The target is a pentapeptide repeat-containing protein from an unclassified Gemella, possibly a single domain of it: MSQTELNEMIEKHRLWLNNEVGGVRLNLSGAYLSDADLRYANLSDANLSDANLRYANLRNADLNYANLRYVKAIAFIEYMAKDYDEKH

The starting binder is a 94-residue minibinder: MKKEIIELIIKGAKALEENPKNVKEAAEIVYEIAELYKEEGEDEIYEELASRAKFILKQLEEKPDEEERDEDFYNALYSQALSMLIKAMNKVFN

Backbone model:
């Protein structure tokens, strides 16, 4: 999935969250999102089950009530350790 | 303080990776993180993390027989715990 396609799906999800015409709930179950740019994305209530988020940039993303079943936490550990070390 | 919060986030994430059913340990860690944010005066994130941790722990208390806990039960609590760890980490950098 390209970043452009991902951004289009996120925009439709934003519309869905706001109950606007053209809204579609984001379903990225099992998606390959390694290295994806998800900064500031509103992913609340999204289905991300079994998604590959390794090295994805989730800075300032909202994942409240998202389905994260089987998502490995390694991606955010690597993100955290790198950013923290650079600042401290 | 931020170093201590990051260490707890890593501990919670490792517990969930070792066994996705470690939702009790993860929730207790989320609550511990919430208490550290409260000490920093970050009441909004404290309330969100603490309420979510308490919700997870209450679900476990209400279904104490592990034979009655199916995969969907654990997956819902896993998702909630992991999302709070990510939220806690995002607050460290904001």
């Amino acid at each position: 999935m390209s970043q452009t396609e991902l951004n289009e799906m996120i925009e439709k999800h934003r519309l869905w969250l706001n109950n606007e015409v053209g809204g579609v709930r984001l379903n990225l179950s099992g998606a390959y999102l390694s290295d994806a740019d998800l900064r500031y994305a509103n992913l609340s209530d999204a289905n991300l089950s079994d998604a590959n988020l390794r090295y994805a940039n989730l800075r300032n993303a909202d994942l409240n009530y998202a389905n994260l079943r089987y998502v490995k936490a390694i991606a955010f550990i690597e993100y955290m350790a790198k950013d923290y070390d650079e600042k401290h | 303080m931020k170093k201590e919060i990051i260490e707890l986030i890593i501990k919670g994430a490792k517990a969930l990776e070792e066994n996705p059913k470690n939702v009790k340990e993860a929730a207790e860690i989320v609550y511990e993180i919430a208490e550290l944010y409260k000490e920093e005066g970050e009441d909004e994130i404290y309330e969100e993390l603490a309420s979510r941790a308490k919700f997870i722990l209450k679900q476990l208390e209400e279904k104490p027989d592990e034979e009655e806990r199916d995969e969907d039960f654990y997956n819902a609590l896993y998702s909630q715990a992991l999302s709070m760890l990510i939220k806690a980490m995002n607050k460290v950098f904001n």

The site spans target loops from L58 to K72 and a helical region from A73 to Y84. All structures and binding effects here come from computation, not experiment. The starting binder, which has no reliable placement on the target, is the first working design. Every swap is in the binder, and each variant is built on and compared with the working design.

S79V with N94L is annotated as affinity-reducing in the prediction. Position 79 lies in helix 4 and position 94 at the chain's end. Both become hydrophobic, but neither version docks convincingly, so contacts cannot explain the decline.

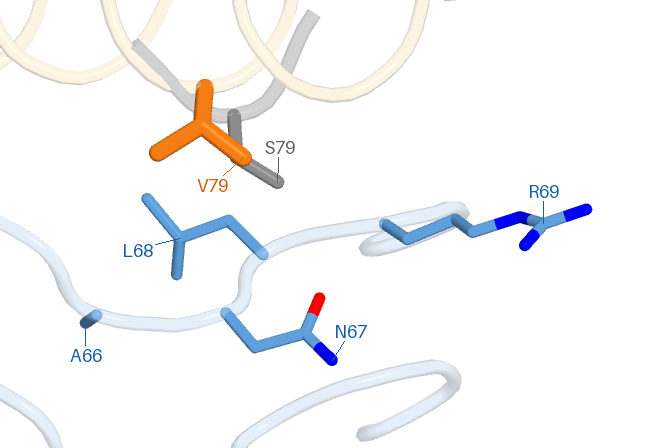
S79V near target A66, N67, L68 and R69, with the old side chain gray, the new one orange and target residues blue. Here and below, any dashes link polar atoms that lie close in one sampled model; a bond that most other predictions lack is treated as absent in the text.

A15L likely leaves the binder neither tighter nor looser. The larger side chain in helix 1 brings no settled binding mode, and the swap is dropped.

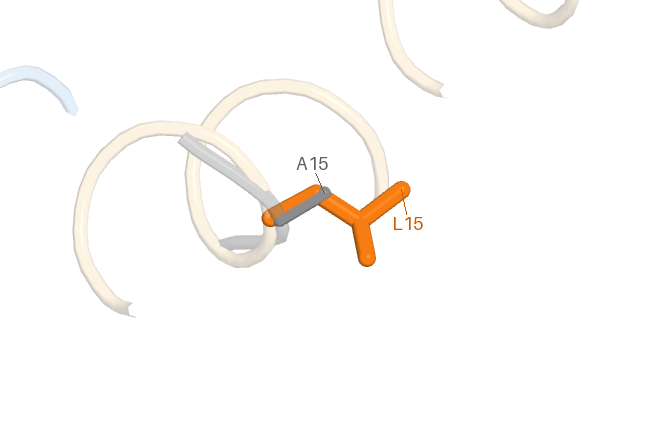
A15L, with no target residue close enough to draw.

In the L85F variant, predicted binding is about as strong as in the working design. The new ring on helix 4 only grazes target I77, and the starting sequence stays in place.

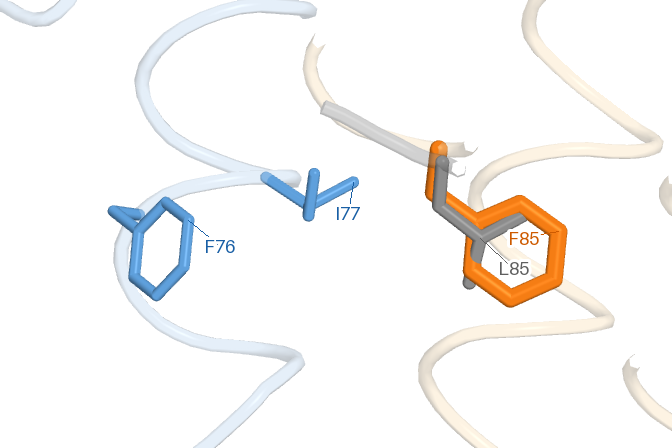
L85F near target F76 and I77.

E17D is predicted to be affinity-enhancing. The binder now has a defined placement, with D17 of helix 1 lying against target K72, A73 and I74 and hydrogen-bonding to the backbone of the latter two. Backbone NH groups are exposed at the start of a helix, and the shorter aspartate probably positions its carboxylate to cap them better than glutamate does. This becomes the working design.

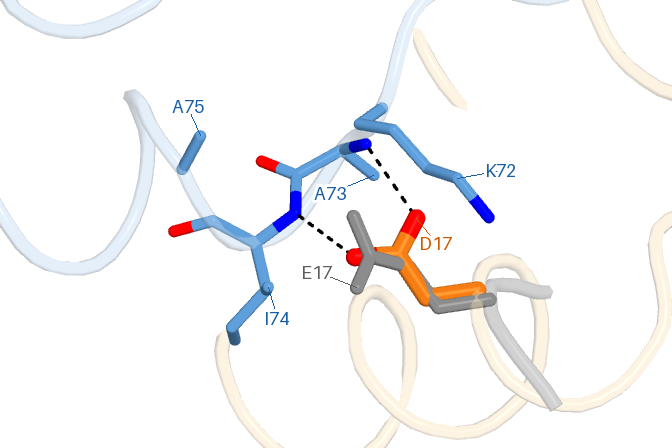
E17D beside target K72, A73, I74 and A75.

D17I, E71S and D72Y together likely make a much looser binder. The defined placement disappears. Isoleucine cannot supply the helix cap, and serine gives up the salt bridge from binder E71, in helix 4, to target R69. Binder D72 only brushed that arginine. The lost cap is a plausible cause, though it is not isolated.

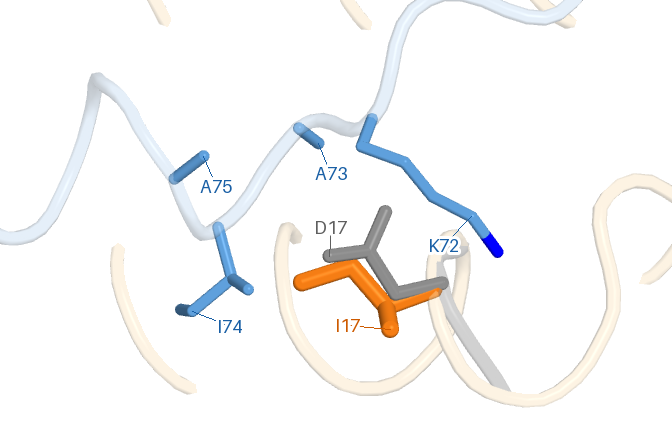
D17I, laid onto the earlier design's pose, near target K72, A73, I74 and A75.

With L82I and I86H, the modelled bond with the target is stronger. In helix 4, I82 keeps leucine's contact with target L68 and A73 but leaves F76. H86 retains isoleucine's contact with target L63 and F76, reaches A61 and M80, and hydrogen-bonds to the L58 backbone, while binder N90 loses its own bond to that backbone. A ring that both packs and hydrogen-bonds seems suited to this pocket, although the swaps share the credit. Both are carried forward.

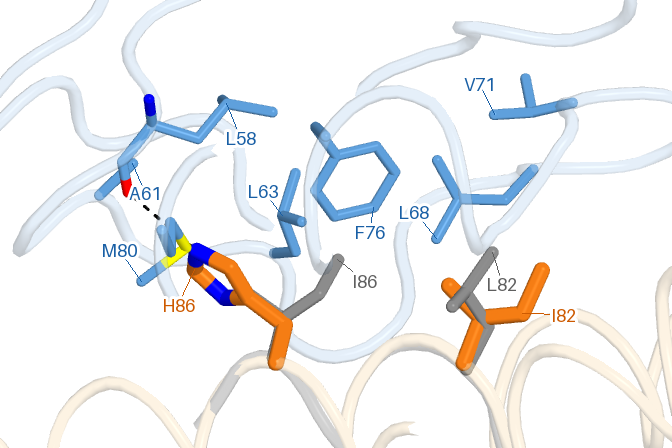
I86H and L82I among target L58, A61, L63, L68, V71, F76 and M80.

The computed annotation for E71A with H86Y is strongly affinity-reducing. No reliable complex remains. Alanine cannot keep E71's salt bridge to target R69 or hydrogen bond to Y70, and tyrosine may be too long for the histidine's pocket.

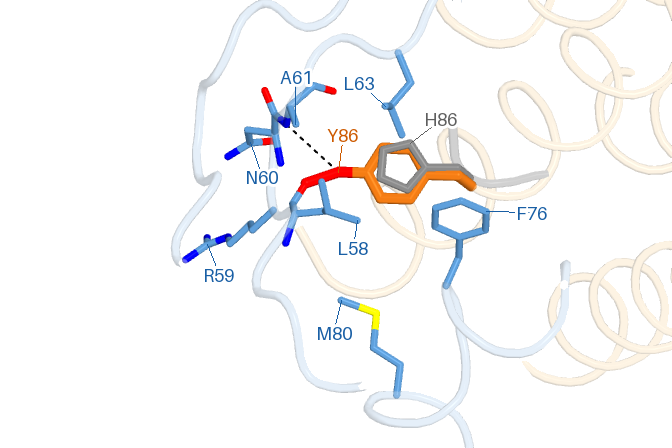
H86Y near target L58, R59, N60, A61, L63, F76 and M80.

D17E with H86I is expected to make a far looser binder. These reversions withdraw the side chains that bond to the target backbone at A73, I74 and L58, and the docking becomes uncertain. Only L82I now separates the sequence from the start, so that swap appears insufficient alone.

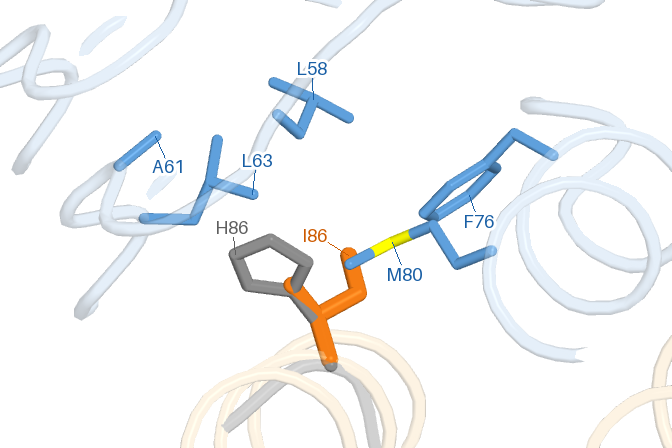
H86I near target L58, A61, L63, F76 and M80.

In the Y78F, M89A and F93Y variant, predicted binding is weaker. All three lie in helix 4. F78 still meets target L68 and R69 but lacks the hydroxyl that bonded to the V71 backbone. A89 keeps target M80 but loses A81, while Y93 preserves the contacts with R59, M80 and Y84. Binder I10 gains contact with target I74. Reduced packing at 89 may contribute to the decline.

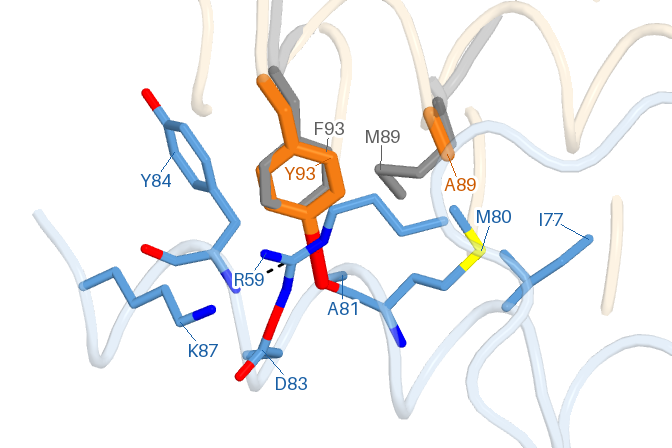
F93Y and M89A near target R59, I77, M80, A81, D83, Y84 and K87.

S79N, H86I and F93Y are annotated as sharply affinity-reducing in the model. The binder loses its clear position. S79 had nestled against target L68 and bonded to its backbone, where asparagine may be too bulky, and isoleucine cannot make H86's hydrogen bond. Y93 has already been compatible with docking, so it is a less likely cause.

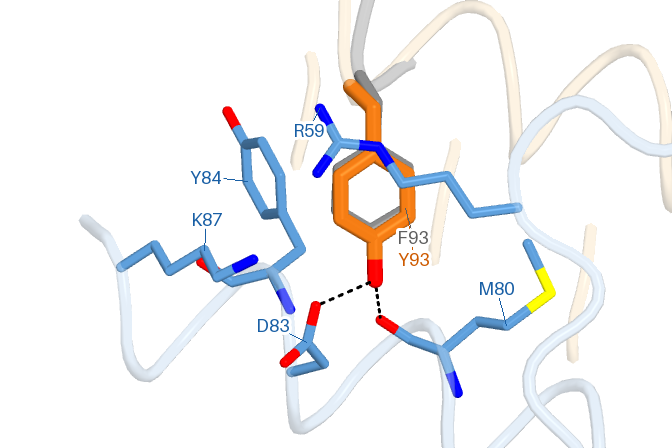
F93Y near target R59, M80, D83, Y84 and K87.

K14Y, E71Y and H86Q likely loosen binding greatly. Tyrosines replace a helix 1 lysine resting on target I74 and the glutamate paired with target R69. Glutamine can hydrogen-bond but lacks histidine's flat ring. With no dependable complex, these effects cannot be separated.

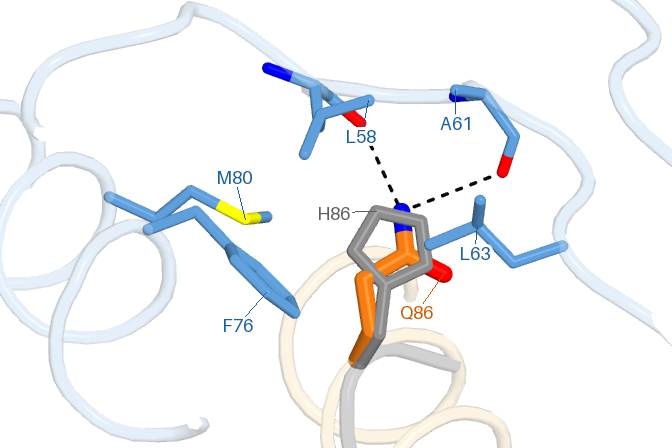
H86Q near target L58, A61, L63, F76 and M80.

With Y78Q and S83A, the computed bond is stronger. Q78 only skims target L68, R69 and V71, so tyrosine's packing and backbone hydrogen bond appear dispensable. A83 touches target L63 as serine did. Alanine suits both a helix and a nonpolar neighbor, which may help, but the contacts do not clearly explain the gain. Both swaps join the working design.

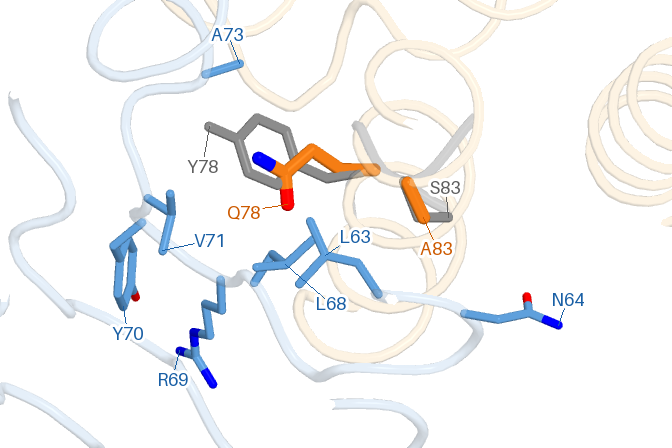
Y78Q and S83A near target L63, N64, L68, R69, Y70, V71 and A73.

The predicted annotation for I9M, H86Y and V92F is strongly affinity-reducing. Longer or larger side chains replace those against target I77, the L63 and F76 pocket, and Y84, respectively, and no trustworthy placement survives. Crowding is a reasonable guess, particularly as tyrosine at 86 has accompanied this result before.

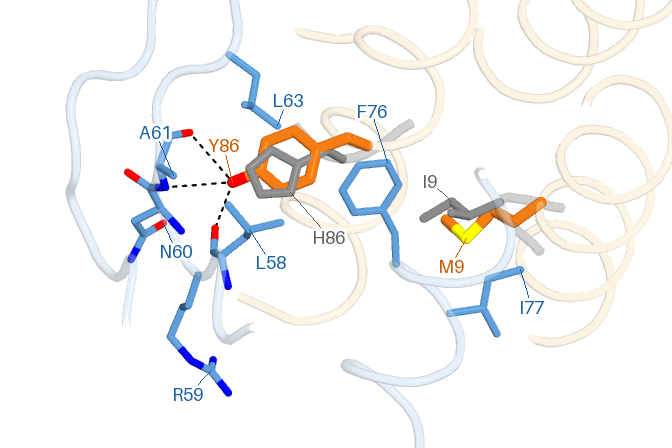
H86Y and I9M near target L58, R59, N60, A61, L63, F76 and I77.

H86R, M89Y and N90A likely make a much looser binder. Docking again becomes uncertain. Arginine brings a long, charged side chain to a largely nonpolar pocket, tyrosine adds bulk beside target M80 and A81, and alanine cannot keep N90's hydrogen bond to the target N60 backbone. Any of these could matter.

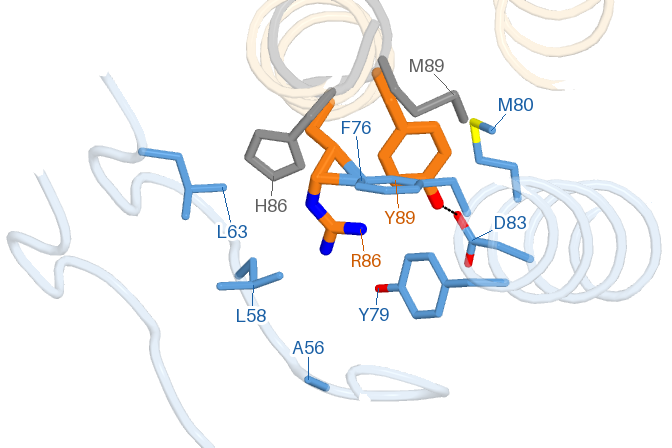
H86R and M89Y near target A56, L58, L63, F76, Y79, M80 and D83.

In the I9V, V30I and K91G variant, modelled binding is stronger. The smaller V9 in helix 1 still meets target I77, which binder M89 now also reaches, perhaps because the helices settle more closely around it. Positions 30, in helix 2, and 91, in helix 4, make no lasting target contact before or after. All three swaps are kept.

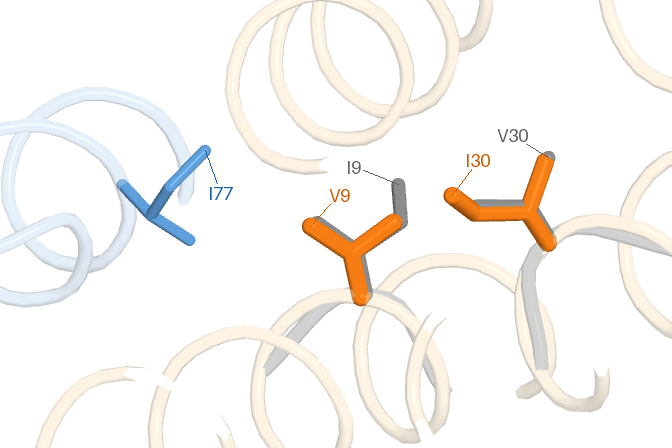
I9V and V30I, with target I77.

I6A, E48I and M89Q are predicted to be strongly affinity-reducing. A6 in helix 1 no longer reaches target Y84, I48 in helix 3 loses a faint contact with target N64, and polar Q89 keeps target I77 and M80 but not A81. Binder K2 also leaves Y84, H86 leaves M80, and N90 loses its backbone bond. A new salt bridge from binder D72 to target R69 does not compensate. Poorer hydrophobic coverage of the target helix is a likely explanation.

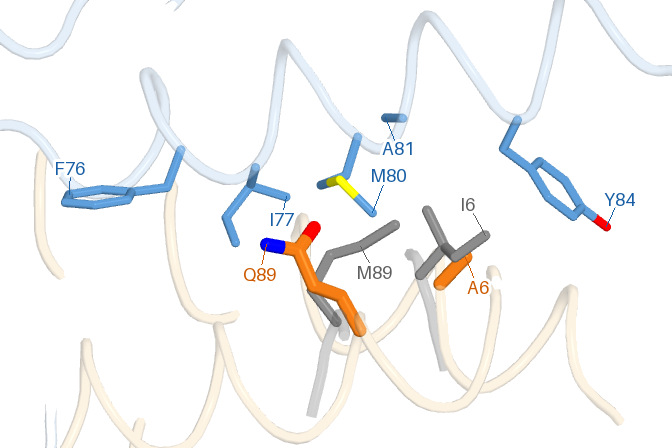
M89Q and I6A near target F76, I77, M80, A81 and Y84.

E47K, N75T and L85V likely make a tighter binder. Position 47 in helix 3 has no persistent target contact either way. In helix 4, T75 gives up a hydrogen bond to target N67 but adds Y70 to its contact with R69, and V85 sits against target I77, which leucine only grazed. Binder S79 gains contact with target R69 and a bond to the A66 backbone. Closer seating of helix 4 may outweigh the loss of E71's salt bridge and of a hydrogen bond from binder R52 to target Y65. The swaps are retained.

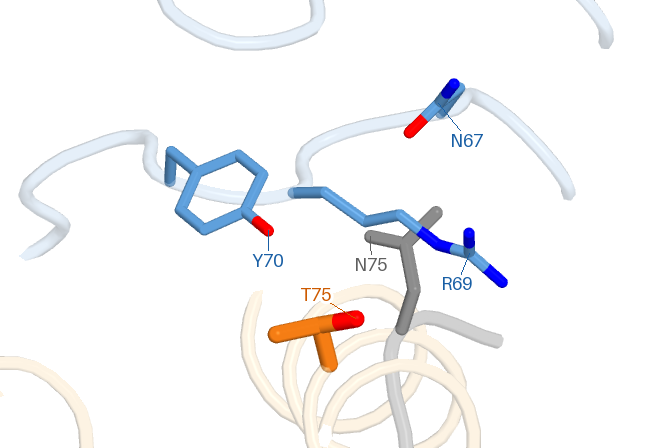
N75T beside target N67, R69 and Y70.

This working design is the best overall, with a confidently modelled interface and a far better predicted outcome than the start: MKKEIIELVIKGAKALDENPKNVKEAAEIIYEIAELYKEEGEDEIYKELASRAKFILKQLEEKPDEEERDEDFYTALQSQAIAMVHKAMNGVFN

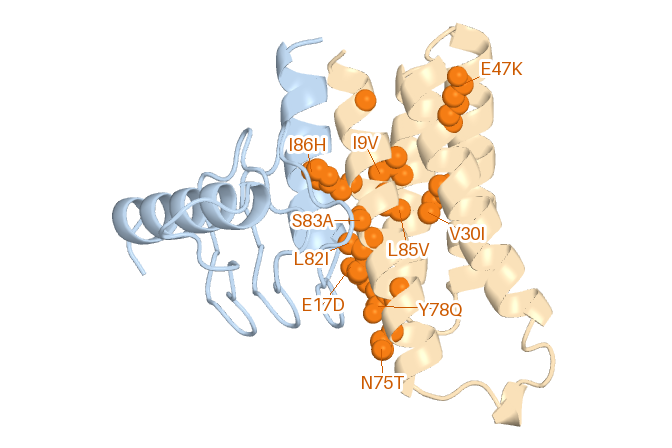
The final complex, with the target pale blue, the binder pale orange and side chains that differ from the start as orange spheres.

Against this target, the predictions favor compact polar side chains that bond to exposed backbone, surrounded by hydrophobic packing. The clearest case, and the only gain traced to a single swap, is aspartate at binder position 17, capping the target helix at A73 and I74. Histidine is favored at 86, where it packs among target A61, L63, F76 and M80 and bonds to the L58 backbone. Every variant replacing it fares far worse, though always with other swaps present. Binder S79 and N90 supply further backbone bonds.

The favored packing uses binder I6, V9, A13, V85, M89, V92 and F93 to cover target I74, I77, M80, A81 and Y84, with T75, I82 and A83 against the loops. The salt bridge to target R69 and the tyrosine at binder position 78 appear expendable. The predictions argue against changing D17 or H86 and, more tentatively, against enlarging S79 or making positions 6 and 89 smaller or more polar.